# Fitting a minibinder to the small subunit of hexaprenyl-diphosphate synthase

A tyrosine stands out from a helix on the small subunit of hexaprenyl-diphosphate synthase ((2E,6E)-farnesyl-diphosphate specific), offering both an aromatic face and a hydroxyl group. Two helices of an 81-residue minibinder meet at its ring. All structures and binding effects described here are inferred by computation, not observed in experiments.

Target sequence: MRYLHKIELELNRLTSRYPFFKKIAFDAEIIKLVDDLNVDENVKCAIVAIDTSMRMQDFINEDNKDSFVLSTDVLSALFYKYLSQPFYQHDFLVLTDCVSRINELKSIRATITDEIALHNINKQIHYMFIQPYMNNEKVVSYE

Starting binder: MPKKEAIIDIFEIKEDFAVEALEKATGKSSEKLRKIIKKIYGKGDDEIEKRYKKKKHTYEELKKLLKDEDEQLVKMELDFI

Predicted structure:
């Protein structure tokens, strides 16, 4: 898992400048799924970065806002970095579409009270960045 | 280091990397992309609470905010986290 060492090192480098950060944790299930993806190491870093950023945004509260708000910006910054150096055009379009879809789903979720519908929408959000890569033949084509 | 300075510095780091990717994705100049990001996310002097309590714009709100920008760029700005 060399990609995890890379992202953890860069997170530490960026966050050590400031006293506000707490340790950023990745979702263990997501890491196991990313490990098995057949994509470049930088794309794995980008997926972990943006998944963690979007996941933390749901849990911002008065107690953690200084740490979590800044953490979500650092993670999304690294997401852009990993996809632009070199530029991964296909993955950039796939993953930014996932961000757009999560933002739309989160807006819809705010209006839902049905427990089955909430469970289904939360499941879509939870796996959003992984799903396009678990069906590799289907990721490729719709430009 | 003051909290507000940290917010501004980190947002500028994020903006720099995002603009690099968006230049390559859209062919737009960095100057134009930075103006668009500022239109959507506003001033760096907002309190951290106000900044992250603001809802993401809907596609229709972004179209109004960006006016004559093309749809590709409007969509890419929905994706700026």
């Amino acid at each position: 898992m060399r990609y995890l060492h890379k992202i953890e090192l860069e997170l530490n480098r960026l966050t050590s400048r400031y006293p506000f950060f707490k340790k950023i944790a990745f979702d263990a299930e997501i890491i196991k799924l990313v490990d098995d993806l057949n994509v470049d190491e930088n794309v794995k870093c980008a997926i972990v970065a943006i998944d963690t950023s979007m996941r933390m945004q749901d849990f911002i509260n008065e107690d953690n806002k200084d740490s979590f708000v800044l953490s979500t910006d650092v993670l999304s910054a690294l997401f852009y970095k990993y996809l632009s150096q070199p530029f991964y055009q296909h993955d950039f379009l796939v993953l930014t579409d996932c961000v757009s879809r999560i933002n739309e789903l989160k807006s819809i979720r705010a209006t839902i009270t049905d427990e089955i519908a909430l469970h289904n929408i939360n499941k879509q959000i939870h796996y959003m960045f992984i799903q396009p890569y678990m069906n590799n033949e289907k990721v490729v084509s719709y430009e | 280091m003051p909290k507000k300075e940290a917010i501004i510095d980190i947002f500028e780091i994020k903006e720099d990397f995002a603009v690099e990717a968006l230049e390559k994705a859209t062919g737009k100049s960095s100057e134009k992309l930075r103006k668009i990001i500022k239109k959507i996310y506003g001033k760096g002097d907002d309190e951290i609470e106000k900044r992250y309590k603001k809802k993401k714009h809907t596609y229709e709100e972004l179209k109004k905010l960006l006016k004559d920008e093309d749809e590709q760029l409007v969509k890419m700005e929905l994706d700026f986290i």

That tyrosine is the target's Tyr80. The binder's helix 1 runs past it, from target Tyr18 and Phe20 at one end to Phe87 and Phe92 at the other. Helix 3 lies near target Lys65 and Val69, and helix 5 near target Thr96. Each mutant is made from the current lead and compared with it, beginning with the starting binder.

## A18L and A21Q

What happens when two helix 1 alanines become leucine and glutamine? Predicted binding is far weaker. Binder Ala18 rests against target Tyr80, and Ala21 against target Phe92. Larger side chains may not fit there, but the mutant cannot be placed reliably, and neither swap can be blamed alone.

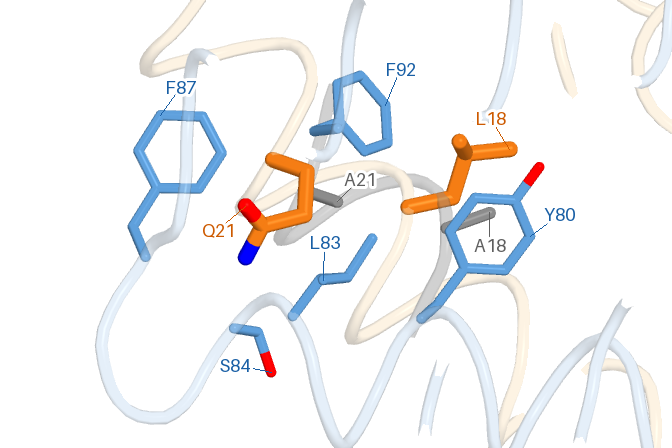
A18L and A21Q near target Tyr80, Phe87 and Phe92, with old side chains in gray, new ones in orange and target residues in blue. Each close-up shows one of several predicted models, with close polar atoms joined by dashes; some don't hold up in repeat predictions, and the text doesn't count them.

## Y52I

Does isoleucine in place of a helix 3 tyrosine matter? Computed binding hardly moves, so the current lead stays. Binder Tyr52 only grazes target Val69, while Ile52 sits against both Val69 and Lys65. Extra contact need not bring a predicted gain.

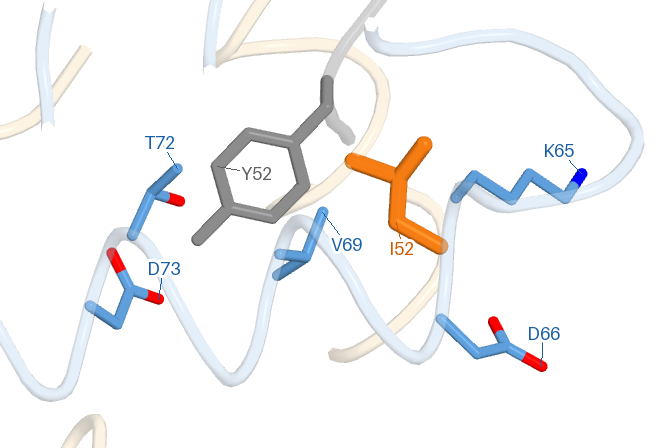
Y52I beside target Lys65, Val69 and Asp73.

## P2S and D79V

How does the binder fare with serine near its N-terminus and valine in helix 5? It ranks higher, and both swaps carry forward. Position 2 brushes target Phe20 either way. Binder Asp79 lies against target Thr96, whereas Val79 has no stable partner in this model. Shedding a charge near the interface may help, but the contacts do not explain the result.

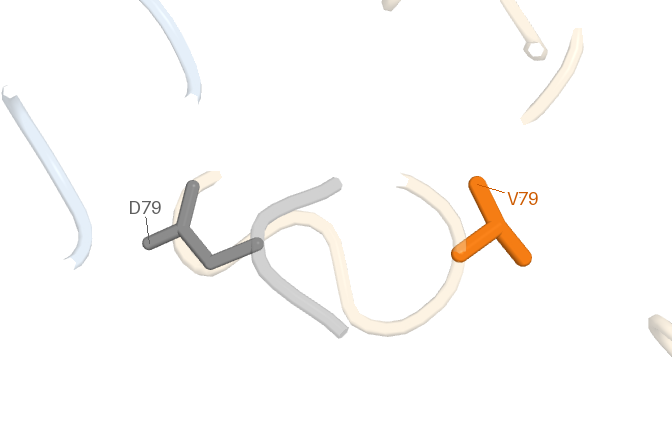
D79V, with the old binder overlaid on the new pose and no target residue near enough to draw.

## A21Y and K54M

What do tyrosine in helix 1 and methionine in helix 3 bring? A predicted loss. Binder Ala21 touches only target Phe92, while Tyr21 also reaches Tyr80, Leu83, Ser84 and Phe87. Yet binder Leu22 and Ala25 both lose Phe92, suggesting that the ring props the helix away from the surface. Met54 also gives up the lysine's faint contact with target Ile60.

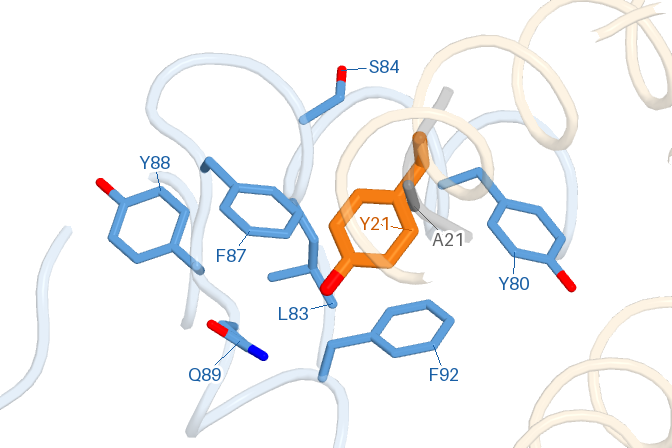
A21Y among target Tyr80, Leu83, Ser84, Phe87 and Phe92.

## K24V and M76E

What about valine in helix 1 and glutamate in helix 5? Computed binding goes down sharply, leaving no trustworthy pose. Binder Lys24 lies along target Phe87 and hydrogen-bonds to the backbone of target Ser84, a bond that valine's side chain cannot make. Binder Met76 has no consistent contact in the current lead, though a new charge there could also be costly.

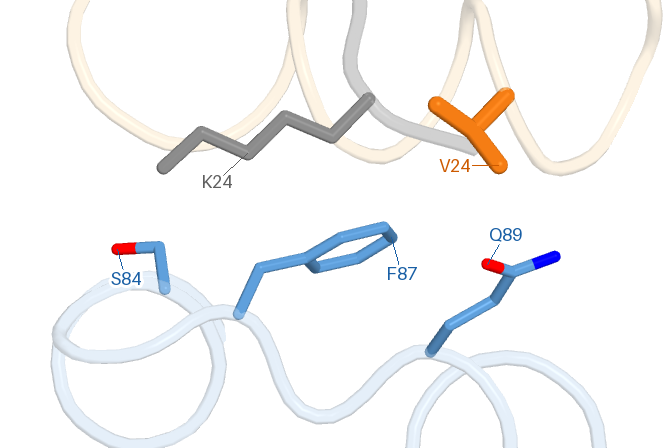
K24V near target Ser84, Phe87 and Gln89.

## D9Y and A21H

How does helix 1 take a tyrosine and a histidine? The mutant ranks far lower. Binder Asp9 forms a salt bridge with target Arg17 and a hydrogen bond with Tyr18; Tyr9 simply leans on Tyr18. Binder His21 keeps target Phe92, adds Ser84 and Phe87, and bonds to the Leu83 backbone, but binder Glu20 loses Ser84. Crowding at position 21 is again plausible, though not isolated.

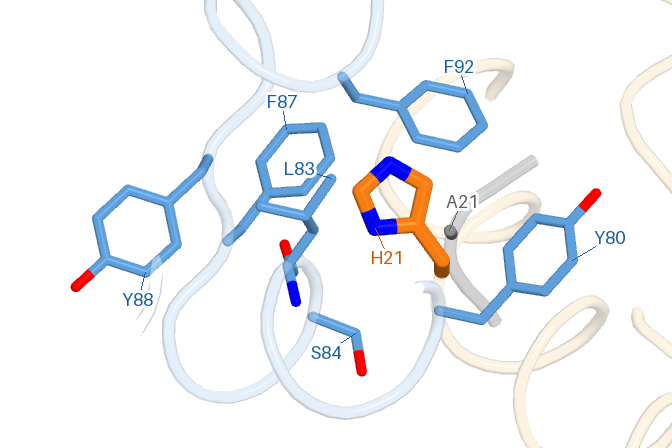
A21H among target Leu83, Ser84, Phe87 and Phe92.

## I13E and I81R

What if two isoleucines become charged? The predicted effect is negative. In helix 1, Glu13 trades glancing contacts for a salt bridge with target Arg17. At the binder's C-terminus, Ile81 nestles among target Ile50, Ser76, Tyr80 and Val99, while Arg81 meets only Asn103. Vacating that largely nonpolar patch may outweigh the new ion pair, and several helix 1 contacts disappear too.

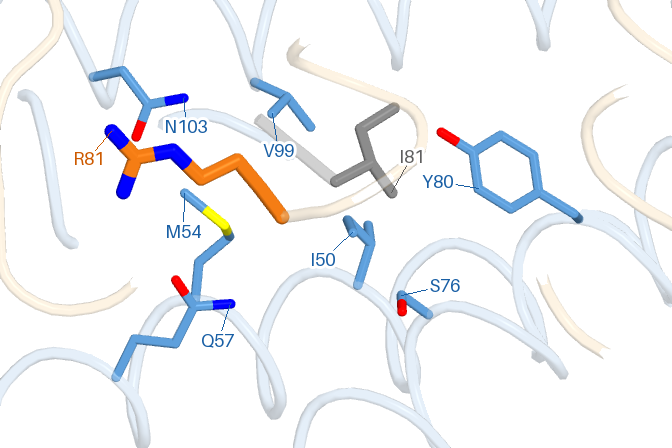
I81R with target Ile50, Tyr80, Val99 and Asn103.

## I7D and F17E

What is the effect of two acidic swaps in helix 1? Predicted binding is much weaker, and the binder adopts a different pose. Binder Ile7 skims target Leu70, and Phe17 covers target Ala77, Tyr80 and Lys81. Neither replacement holds a contact, probably because carboxylates are costly to strip of water and press against nonpolar surfaces.

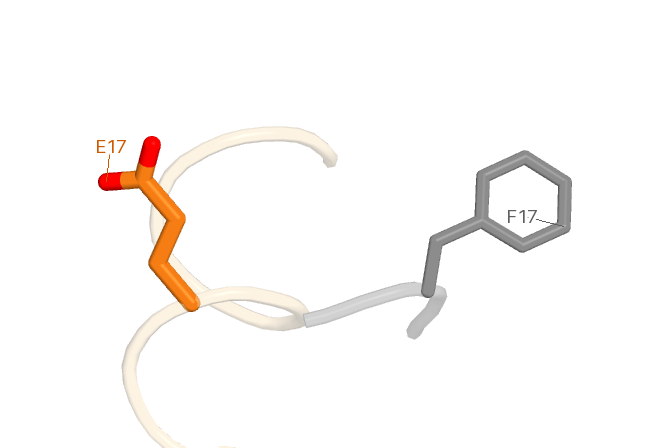
F17E, with the old binder overlaid on the new pose and no target residue within drawing range.

## F17W and F80L

What if two phenylalanines become tryptophan and leucine? The mutant ranks about level and is not kept. In helix 1, Trp17 retains target Ala77, Tyr80 and Lys81 and adds Leu78. In helix 5, Leu80 touches target Tyr80, where the current lead's Phe80 has no lasting contact. Position 17 seems to have room for either aromatic ring.

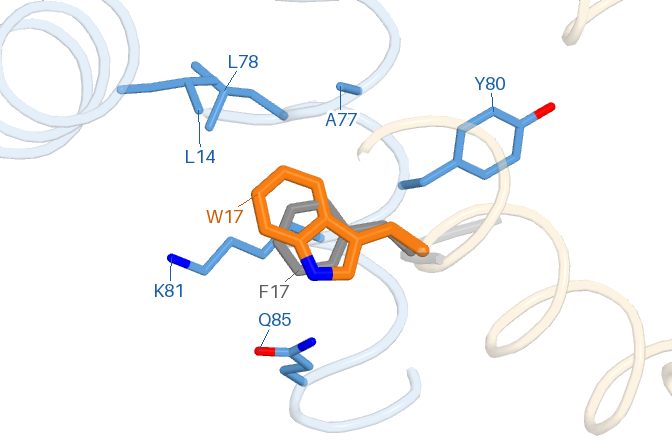
F17W against target Ala77, Leu78, Tyr80 and Lys81.

## I7L and D9S

Do leucine and serine early in helix 1 change the picture? Predicted binding is essentially unchanged, as is the current lead. Binder Leu7 settles onto target Val69 and Leu70, more fully than isoleucine does. Binder Ser9 gives up the salt bridge to target Arg17 and the hydrogen bond to Tyr18. Those bonds may be dispensable, or offset by Leu7 and by new helix 5 contacts with target Tyr80.

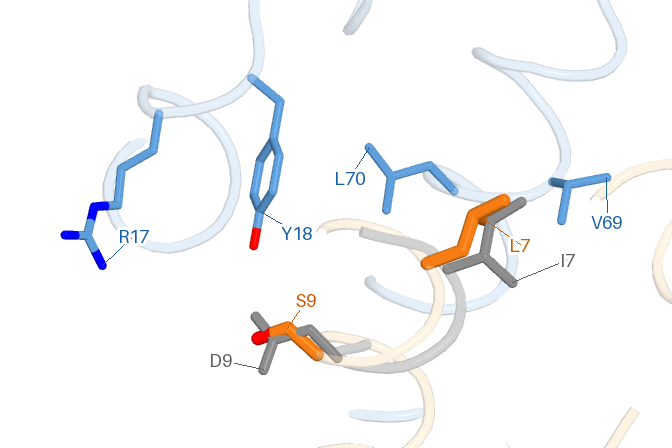
I7L and D9S near target Arg17, Tyr18, Val69 and Leu70.

## I10H and K24F

How do histidine and phenylalanine fare along helix 1? They bring a large predicted loss, with no dependable placement of the binder. Binder Ile10 sits among target Tyr18, Leu70, Asp73 and Val74, a mostly hydrophobic spot that may suit a polar ring poorly. Phe24 cannot supply the lysine's hydrogen bond to target Ser84. Either swap could be responsible.

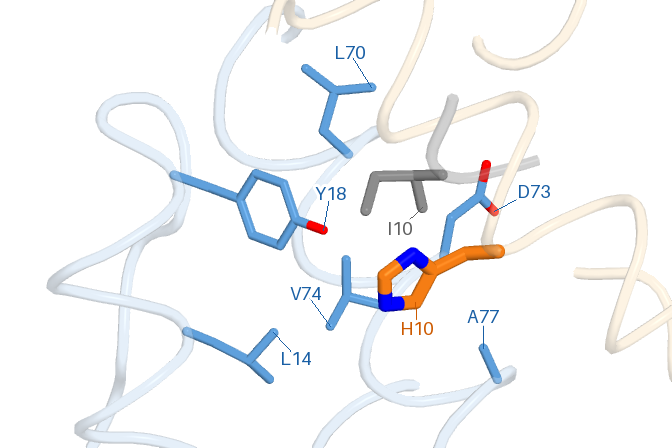
I10H among target Tyr18, Leu70, Asp73 and Val74.

## K3N and K14Y

What follows when two helix 1 lysines become asparagine and tyrosine? Computed binding goes down steeply. Binder Lys3 pairs with target Asp66, and Lys14 with target Asp73. Both salt bridges vanish, leaving Asn3 against target Leu70 and Tyr14 against target Tyr80. This acidic stretch of the target appears to favor positive partners.

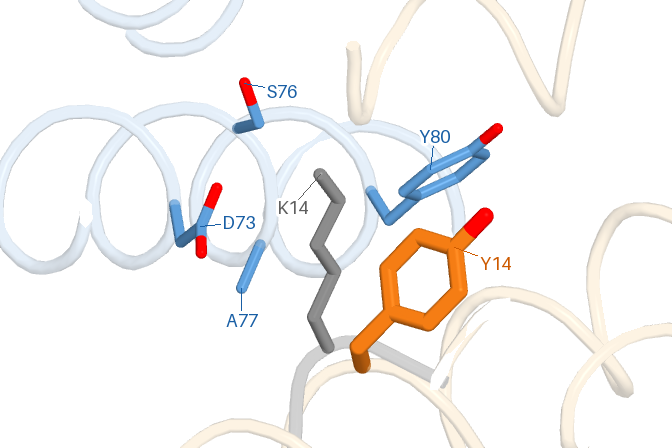
K14Y near target Asp73, Ser76, Ala77 and Tyr80.

## D9Y and R51E

Where does tyrosine in helix 1 rank when paired with glutamate in helix 3? Far lower than the current lead. Binder Tyr9 again trades polar bonds for simple contact with target Tyr18, which binder Ile10 now loses. Binder Arg51 forms a salt bridge with target Asp73, whereas Glu51 touches Val69. Charge repulsion may contribute, as may bulk at position 9, where the smaller serine is tolerated.

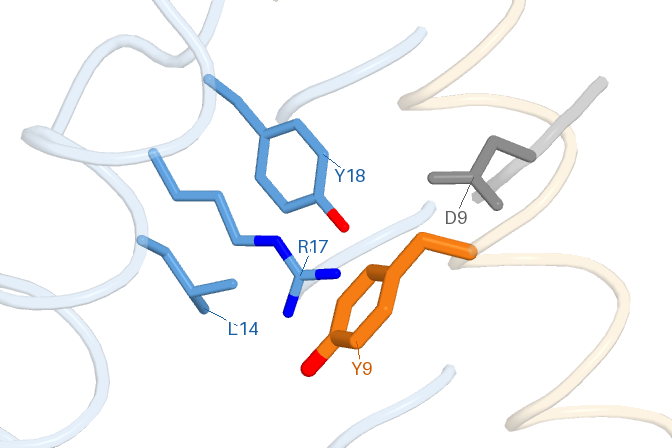
D9Y beside target Leu14, Arg17 and Tyr18.

## T58S and E77L

What comes of serine in a loop and leucine in helix 5? Predicted binding is stronger, and this mutant becomes the current lead. Position 58 stays off the target, while binder Leu77 lightly touches target Tyr80, which Glu77 does not. The pose shifts: binder Ala21 gains target Tyr80, and Ile10 exchanges target Tyr18 for Phe21. That resettling may matter more than the leucine's own slight contact.

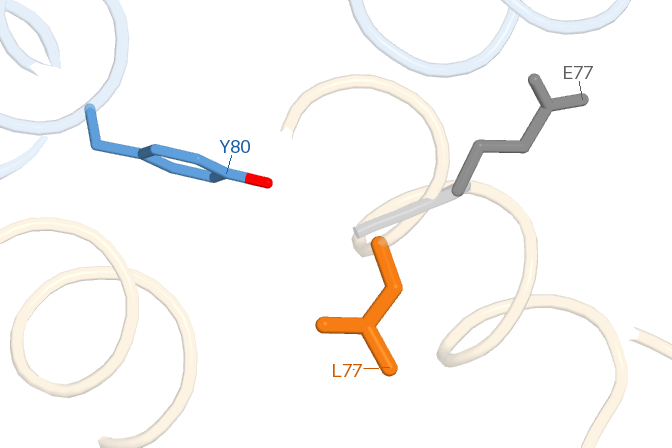
E77L near target Tyr80, with the old binder overlaid on the new pose.

## Y52A

What does trimming a helix 3 tyrosine to alanine do? Computed binding goes up, and the swap is kept. In this background, binder Tyr52 lies against target Val69 and hydrogen-bonds to Asp73. Ala52 scarcely reaches Val69, but neighboring Lys53 now meets target Lys65 and forms a salt bridge with Asp66. A very small side chain may let the helix settle in a way that isoleucine, tested on an earlier lead, does not.

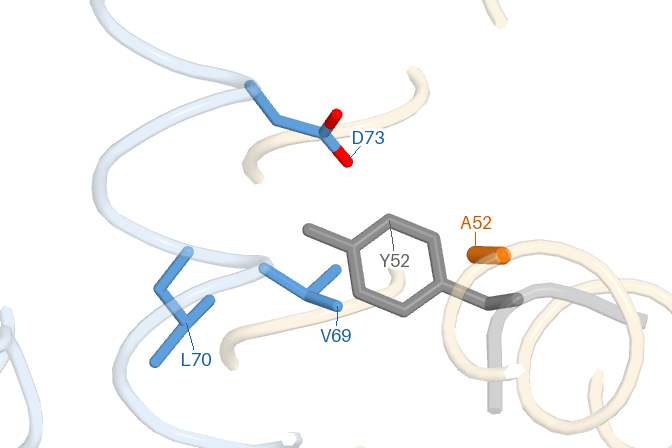
Y52A beside target Val69, Leu70 and Asp73.

## S58T

Does returning the loop serine to threonine make a difference? The predicted effect is neutral, so Ser58 stays. Neither side chain engages the target. This points to E77L as the likely source of the predicted gain it shares with T58S.

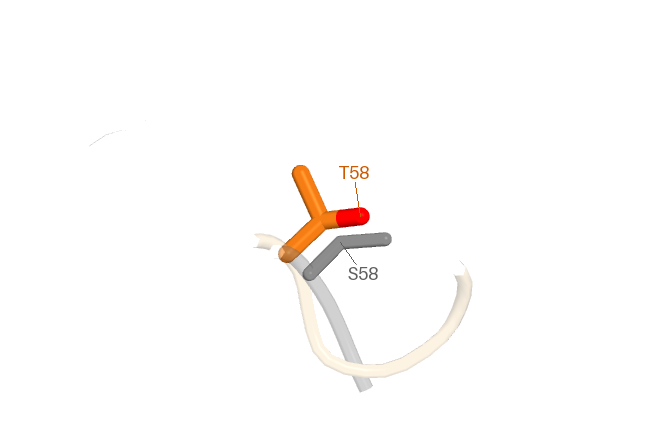
S58T, with no target residue close enough to appear.

## A6E and K14I

How does helix 1 respond to glutamate and isoleucine? The mutant ranks lower. Binder Glu6 keeps target Tyr18 and Phe20 but loses the alanine's contact with Leu70. Binder Ile14 lies against target Asp73, Val74 and Ala77 without the lysine's salt bridge. Binder Tyr41 and Arg51 bond to Asp73 instead, apparently without making up for the two swaps.

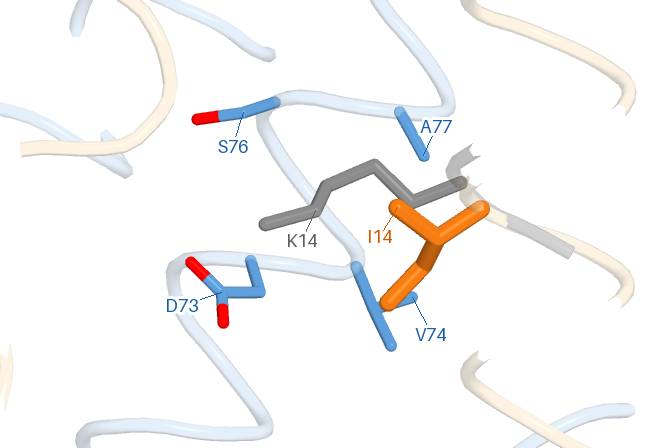
K14I near target Asp73, Val74, Ser76 and Ala77.

## What this target wants from a binder

The best design carries P2S, Y52A, T58S, E77L and D79V. It ranks far higher than the start, and its interface is predicted with confidence.

Final binder: MSKKEAIIDIFEIKEDFAVEALEKATGKSSEKLRKIIKKIYGKGDDEIEKRAKKKKHSYEELKKLLKDEDEQLVKMLLVFI

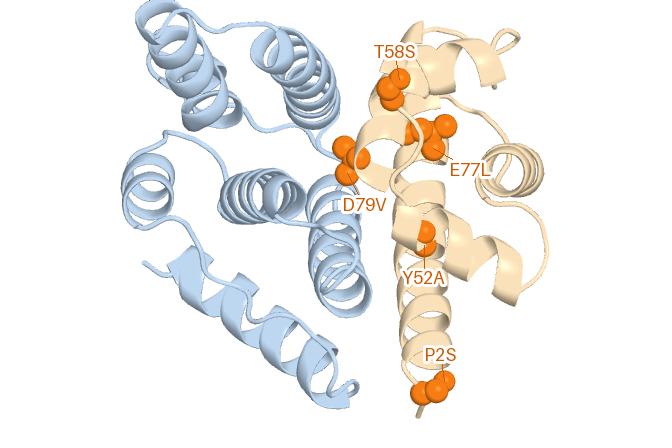
The final complex, with the target in pale blue, the binder in pale orange and side chains that differ from the start as orange spheres.

The predictions favor a close-fitting helix 1 as the core of the interface. It has an aliphatic side chain at position 10 against target Leu70 and Val74, an aromatic one at 17 over target Ala77 and Tyr80, and alanines at 18 and 21 by target Tyr80 and Phe92. Lysines at 3 and 14 face target Asp66 and Asp73, and another at 24 reaches the backbone of target Ser84. Most of these preferences come from paired swaps, so each is an inference.

Elsewhere, the predictions favor a small residue at binder position 52 and nonpolar residues in place of acids at 77 and 79. In the final model, binder Val79 tucks among target Ile50, Ser76, Phe79, Tyr80 and Val99.

They disfavor bulk at binder positions 9 and 21, charges in place of hydrophobic contacts, and the removal of positive partners for the target's aspartates. A swap is best judged by how the whole binder sits afterward, since a side chain can gain contacts while its neighbors lose theirs.